# Editing a minibinder against a ribbon-helix-helix protein

The target is a ribbon-helix-helix domain-containing protein from Alphaproteobacteria, possibly just one domain of it.

Target sequence: MTYLHTSTLAPDHLHGGSPRPNPASTGRRLKRNVCVGNRRTTIVLEAYVWDCIDSMLSRENVTLDAFCNMVETARRHSSMASSARLVVLAYFRLL

Starting binder: QSKYVFLIVENYDKDGNLINRALRFFDPEKKKSLESFAPKDFDIEKLLEAAERALEEGRPVEIEVRKGDTYSIVRILTVEQMLELGEQ

The two are predicted to dock like this:
Amino acid sequence: MTYLHTSTLAPDHLHGGSPRPNPASTGRRLKRNVCVGNRRTTIVLEAYVWDCIDSMLSRENVTLDAFCNMVETARRHSSMASSARLVVLAYFRLL
Amino acid sequence: QSKYVFLIVENYDKDGNLINRALRFFDPEKKKSLESFAPKDFDIEKLLEAAERALEEGRPVEIEVRKGDTYSIVRILTVEQMLELGEQ
């Protein structure tokens, strides 16, 4: 699918010699509290990533806590947010 | 603690054409939830054994379940493999 060469659509994010973009300005970050095992933790992700996660959870009829527990069992040194992002990405790529 | 896997269920007609495809979250310790996803003649014991193998060996497992004139291919992926796919 040749139209999906979209990596060139973001040349504005890397400005040599100009003020560096704040990482938060490339996407609003939202936090959610989840229960993983017997503890509560906070996950911070971009709003569009939460939209993808919510869509996946709705399709599968799975709670956010259950999803996060699944990610926790598999992550190594990566954060919960980073790992959750990768799993939801893989999910929609496999659909 | 419970470990989940991903089930990719692909249903094929008698001619080998893909009818539909679903990705399901699956916890092998919660057998009750399978009744909402699997047909009545689905070999649940084969699925549970495959899921346990995938988790123990850390690698994907594939099984085939036949249903009259149609069949299903069920691929079981670990969350680690999903993470790896997301990095690509």

All structures and changes in binding here are computed, not measured.

## The binder's second strand and third helix

Consider Y4T with R24Y. Binder Y4 rests on target M70, and R24 forms a salt bridge with target E60. Relative to the starting binder, our template for now, predicted affinity is much lower. T4 still reaches target M70, but Y24 only grazes that residue and has no charge to pair with E60, a plausible cost.

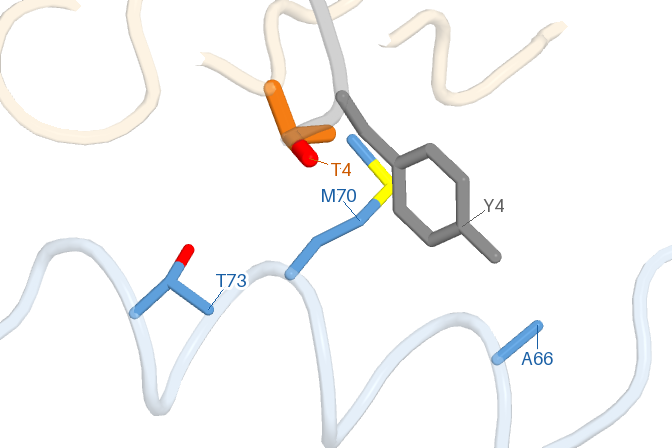
Y4T near target A66, M70 and T73, with the old side chain gray, the new one orange and target residues blue. Throughout, dashed lines are the polar contacts of just the one model drawn; the text goes by what most predictions agree on, which may be fewer bonds.

Next come S2P, at a position with no steady contact, and E80S, where the glutamate lies against target A74. This variant is predicted to bind better and becomes the template. P2 makes no steady contact either, and S80 only brushes target A74, so the contacts don't explain the gain.

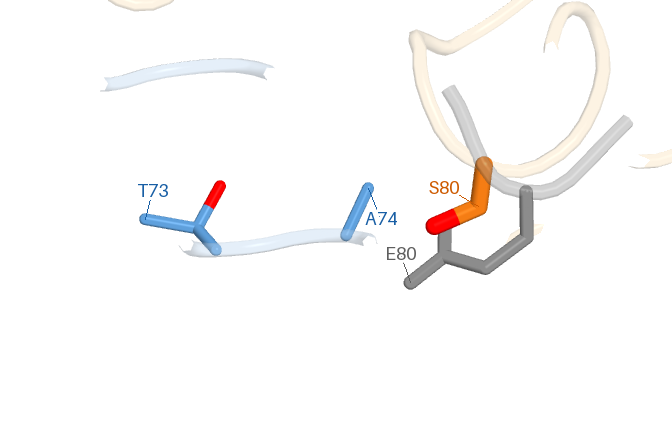
E80S with target T73 and A74.

L83S and L85I both alter helix 3. Binder L83 nestles among target A74, S83, L86 and V87, while L85 touches target L94 and makes a backbone hydrogen bond to R93. According to the prediction, this design binds far worse than the template. The new serine hardly reaches target L86, and I85 has no steady partner. Serine is likely too small and polar for that mostly hydrophobic patch.

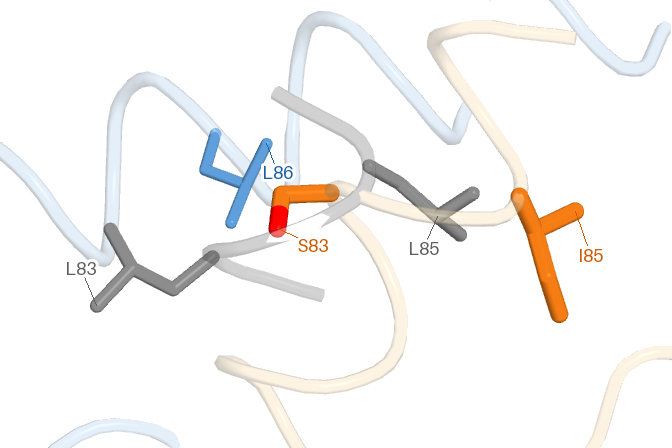
L83S and L85I near target L86, with the old binder laid onto the new pose.

Binder R21 hydrogen-bonds to the backbone of target L94, and E87 leans on target L86. With R21N and E87P, affinity is expected to fall sharply. No reliable pose emerges. Asparagine may be too short for that bond, and proline may disturb the end of the helix.

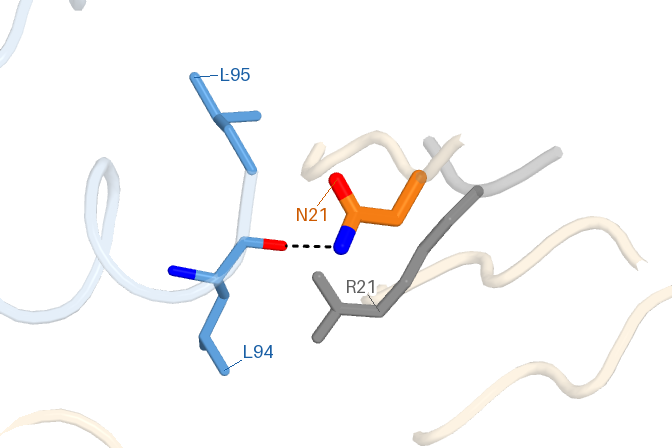
R21N with target L94 and L95.

Take R24E with Q88S. Binder R24 pairs with target E60, while Q88 just skims target R93. Predicted affinity drops far below the template's, and the binder's placement is uncertain. Turning an attraction to target E60 into a repulsion is the likelier cause.

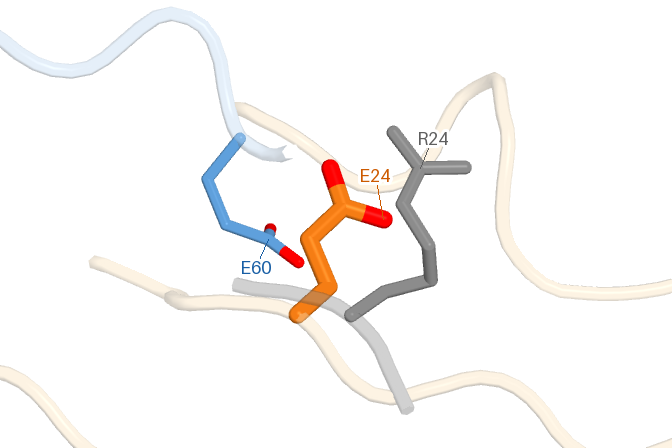
R24E with target E60.

F25L and L83I swap one hydrophobic side chain for another. Binder F25 covers target M56, E60, V62, M70 and Y91, with a backbone hydrogen bond to E60, and L83 sits among target A74, S83, L86 and V87. The variant is predicted to bind better, so both edits carry forward into the template.

L25 keeps the bond and target E60, V62 and M70, while I83 trades target S83 for R75. Binder F6 now reaches target V87, L23 reaches target L94, and S80 hydrogen-bonds to the backbone of target A74. The pair may let the surfaces settle together more closely, though neither edit can be credited alone.

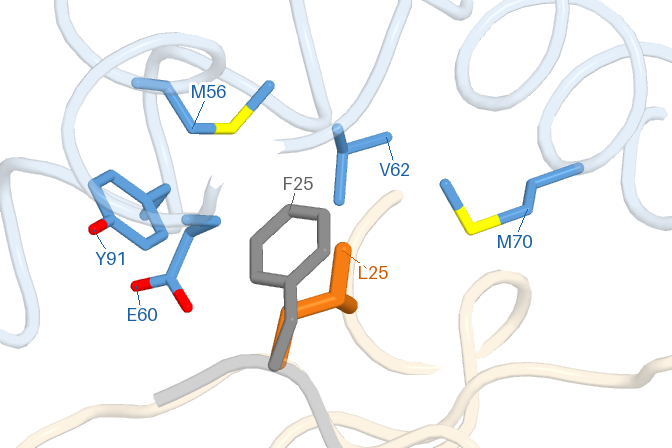
F25L with target M56, E60, V62, M70 and Y91.

## Around target E60 and the target's last helix

In the design with L77F and E87D, the outgoing leucine grazes target L94 and the glutamate touches target L86. The prediction is weaker binding than the template's. Both replacements keep those contacts, while target L94 loses binder L23 and gains L85. These shifts give no clear explanation.

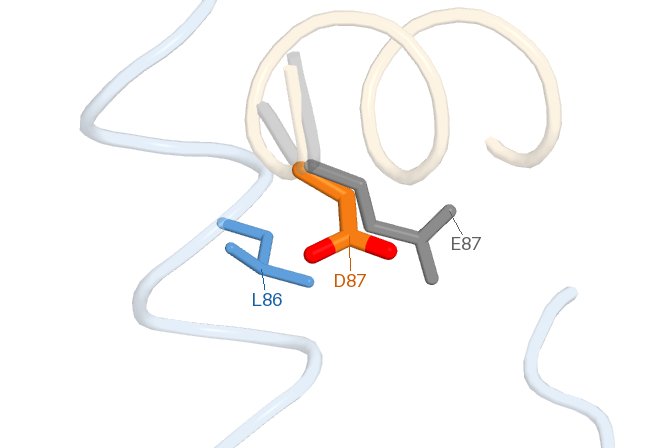
E87D with target L86.

Binder L25 lies against target E60, V62 and M70, and G86 skims target L86, L89, A90 and R93. Given L25I and G86P, affinity is expected to decrease steeply. The complex has no dependable pose. Proline lacks the backbone NH a helix needs, and isoleucine's branching may fit poorly too.

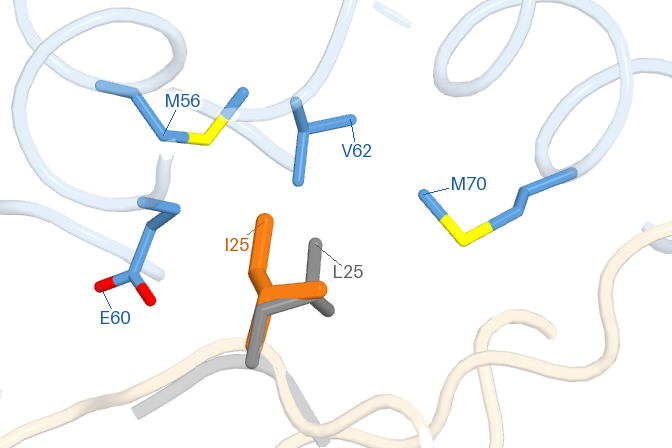
L25I with target M56, E60, V62 and M70.

Now consider M82W with G86I. Binder M82 fits among target V87, A90, Y91 and L94, and G86 passes close to the same helix. Predicted affinity is greatly reduced, with no trustworthy pose. Both edits add bulk where there may be little room.

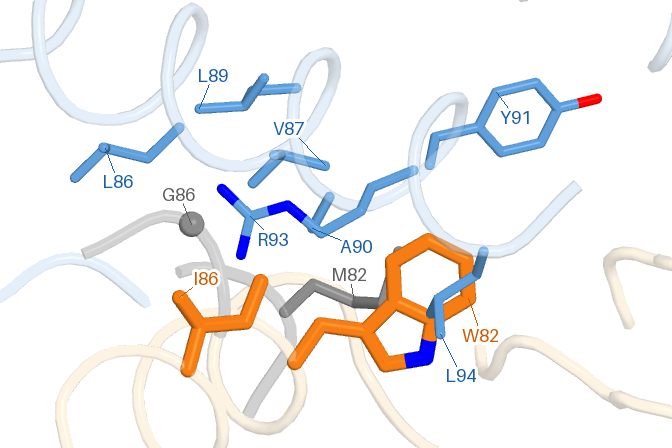
M82W and G86I laid onto the template's pose, near target L86, V87, A90, Y91 and L94.

L25H replaces the leucine on target E60, V62 and M70, and S80Y replaces the serine bonded to the backbone of target A74. This variant is expected to bind much worse. H25 adds a hydrogen bond to target E60 but leaves V62 and M70, and Y80 gives up its bond to lie on target R76. Binder R24 also loses its salt bridge, and F6 loses target V87. One new polar bond apparently cannot repay all that.

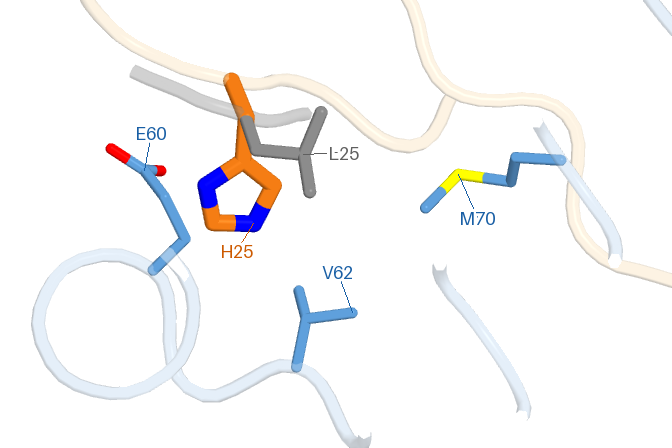
L25H with target E60, V62 and M70.

## The hydrophobic center

F6H and I83S change two neighbors of target V87. Binder F6 also touches target Y91, and I83 touches target A74, R75 and L86. By the prediction, binding is far weaker than the template's, and the pose is unresolved. Both edits put polar groups against a greasy surface, and this result echoes the earlier serine at binder position 83.

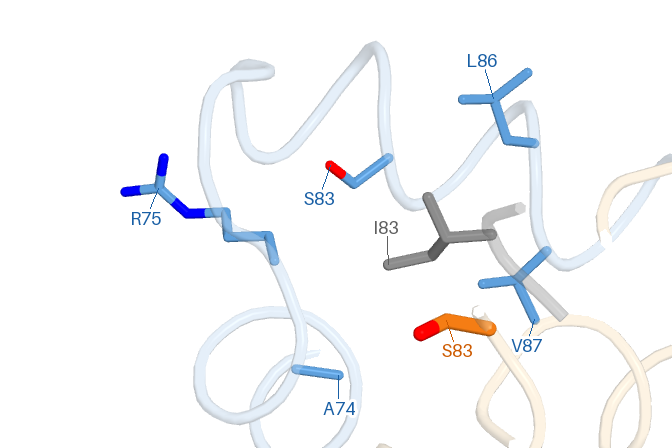
I83S laid onto the template's pose, near target A74, R75, S83, L86 and V87.

Binder V79 spans target M70 and A74, while G86 makes only glancing contact. With V79A and G86A, affinity is expected to decrease. A86 now rests on target L86, but A79 no longer reaches target A74, and binder Y4 and L25 slip off target M70. Shrinking the valine may loosen the packing here.

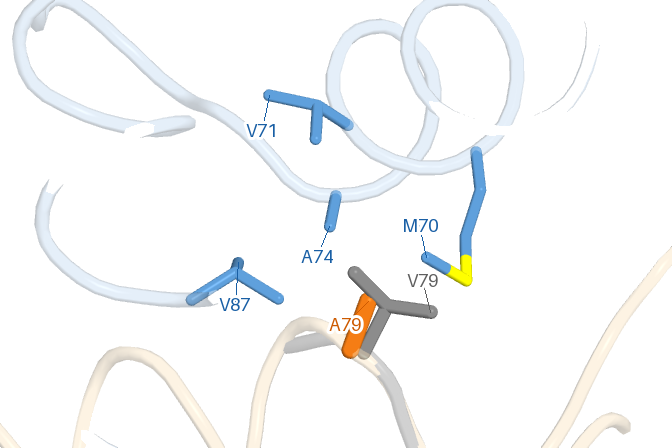
V79A with target M70, V71, A74 and V87.

Take V79K with L85M, replacing that same valine and the leucine whose backbone bonds to target R93. Predicted affinity ends up far lower than the template's, and no convincing pose is found. Burying a lysine's charge beside target M70 and A74 is the more obvious suspect.

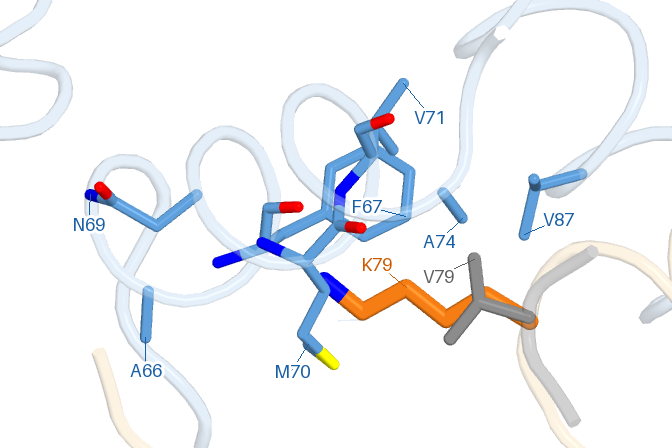
V79K laid onto the template's pose, near target F67, M70, V71, A74 and V87.

V79A returns alongside M82Q, so the edits cover the contacts with target M70 and A74 and with target V87, A90, Y91 and L94. The variant is predicted to bind far worse, with no settled pose. V79A fared less badly when paired with G86A, which suggests that glutamine's polar amide suits the methionine's site poorly.

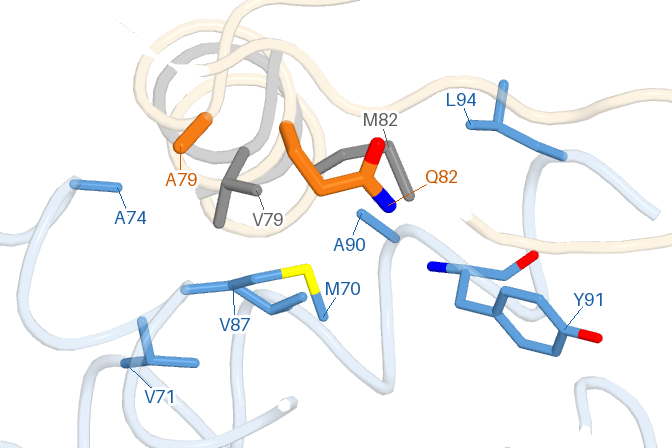
M82Q and V79A with target M70, A74, V87, A90, Y91 and L94.

## Target M70 and the target's C-terminal end

L23H and R24K are adjacent on strand 2. Binder L23 touches target Y91, L94 and L95, and R24 pairs with target E60. The prediction puts binding far below the template's. H23 loses target L94, binder R21 loses its bond to that residue, and K24 scarcely reaches target E60. Positive charge alone may not replace arginine's reach and geometry.

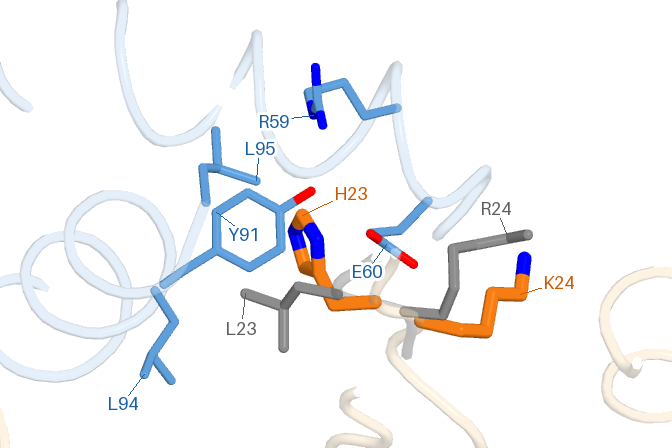
L23H and R24K with target E60, Y91, L94 and L95.

Binder Y4 rests on target M70, and L85 makes its backbone bond to target R93. Under Y4L and L85F, affinity is expected to drop a long way. Yet both interactions survive, and F85 spreads over target A90, R93 and L94. Binder L23 does lose target L94, but the contacts hardly account for so large a fall.

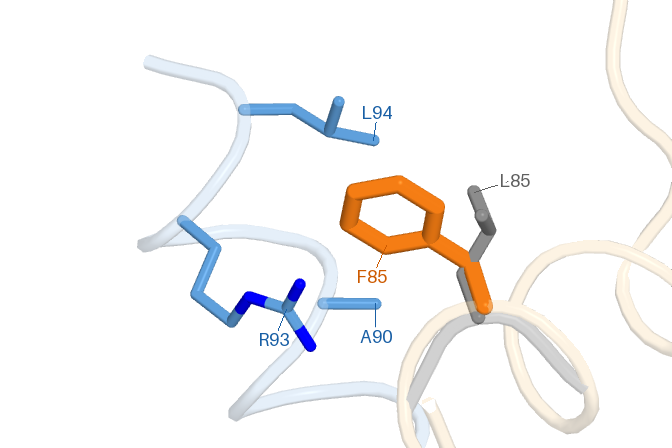
L85F with target A90, R93 and L94.

Consider F6L with L23H. Binder F6 lies on target V87 and Y91, and L23 on target Y91, L94 and L95. Predicted affinity is lower than the template's. H23 keeps its neighbors and adds a hydrogen bond to the backbone of target Y91, but L6 only brushes target Y91 and L94. Binder I8, L25 and M82 also shed contacts, so the missing ring may leave the center underfilled.

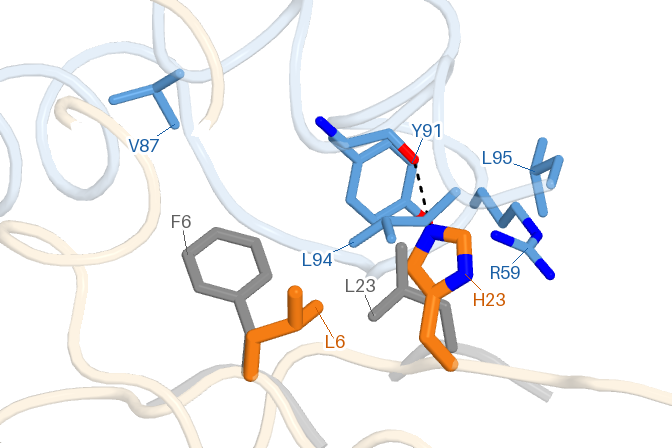
L23H and F6L with target V87, Y91, L94 and L95.

Y4M changes the tyrosine on target M70, and M82R changes the methionine among target V87, A90, Y91 and L94. This variant is expected to bind far worse, and its pose is unreliable. A charge likely suits that hydrophobic site badly.

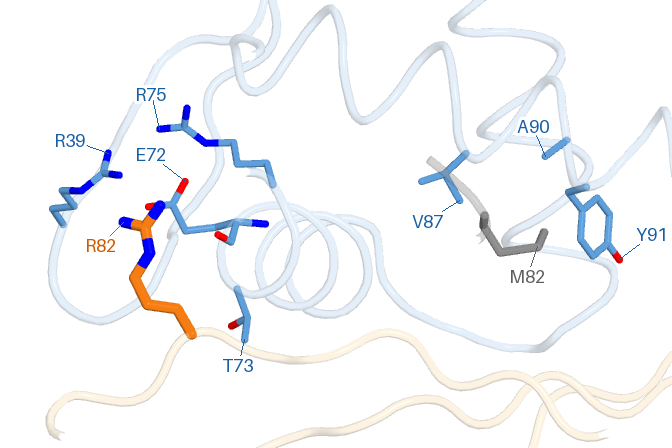
M82R laid onto the template's pose, near target R75, V87, A90 and Y91.

R21I and L85V replace the residues hydrogen-bonded to target L94 and R93, respectively. According to the prediction, this design binds much worse than the template. V85 keeps its backbone bond and adds target A90 and L94, but I21 merely grazes target L94 and L95. Binder S80 also loses its bond, and L23 loses target L95. Isoleucine's side chain cannot donate a hydrogen bond, which may explain part of the loss.

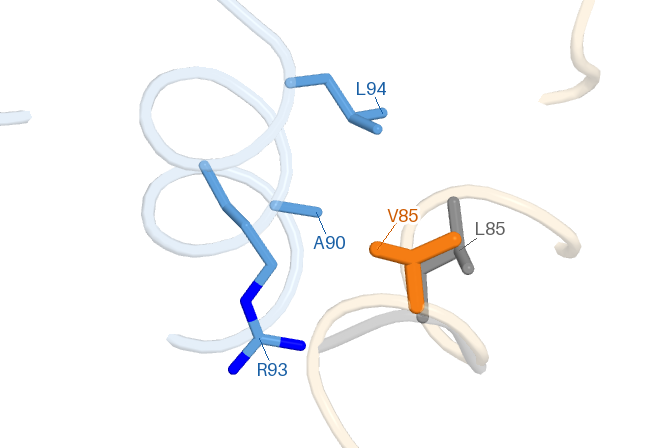
L85V with target A90, R93 and L94.

## The whole interface

The best design carries S2P, F25L, E80S and L83I. It has a confidently modelled interface and is predicted to bind far better than the starting binder.

Final binder: QPKYVFLIVENYDKDGNLINRALRLFDPEKKKSLESFAPKDFDIEKLLEAAERALEEGRPVEIEVRKGDTYSIVRILTVSQMIELGEQ

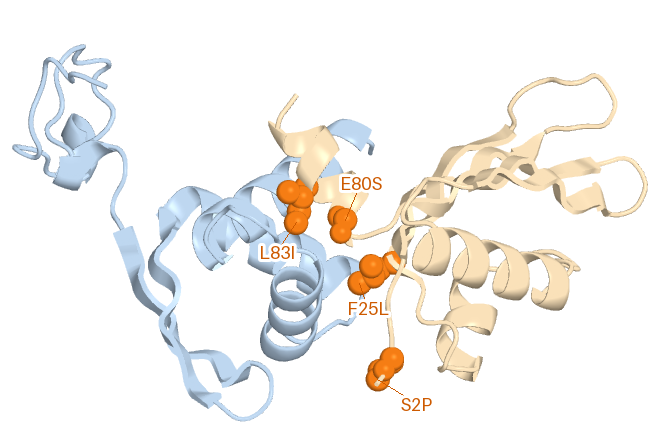
The final complex, with the target pale blue, the binder pale orange and side chains that differ from the start as orange spheres.

Because the edits come in pairs, preferences at single positions are inferences. The predictions favor a snug hydrophobic center: binder L25 and V79 on target M70, I83 between target A74 and V87, and F6, L23 and M82 around target Y91, with I8 on target L94.

At the edges, they favor arginine at binder position 24 for target E60, arginine at 21 for the backbone of target L94, and a small serine at 80 beside target A74. Binder Y4, L85, G86 and E87 are best kept, since no design changing them is predicted to improve.

The predictions disfavor polar or charged side chains in the center, extra bulk at binder position 82, and proline near the end of helix 3. An added contact or hydrogen bond is no reason to expect tighter binding, especially when existing ones are lost.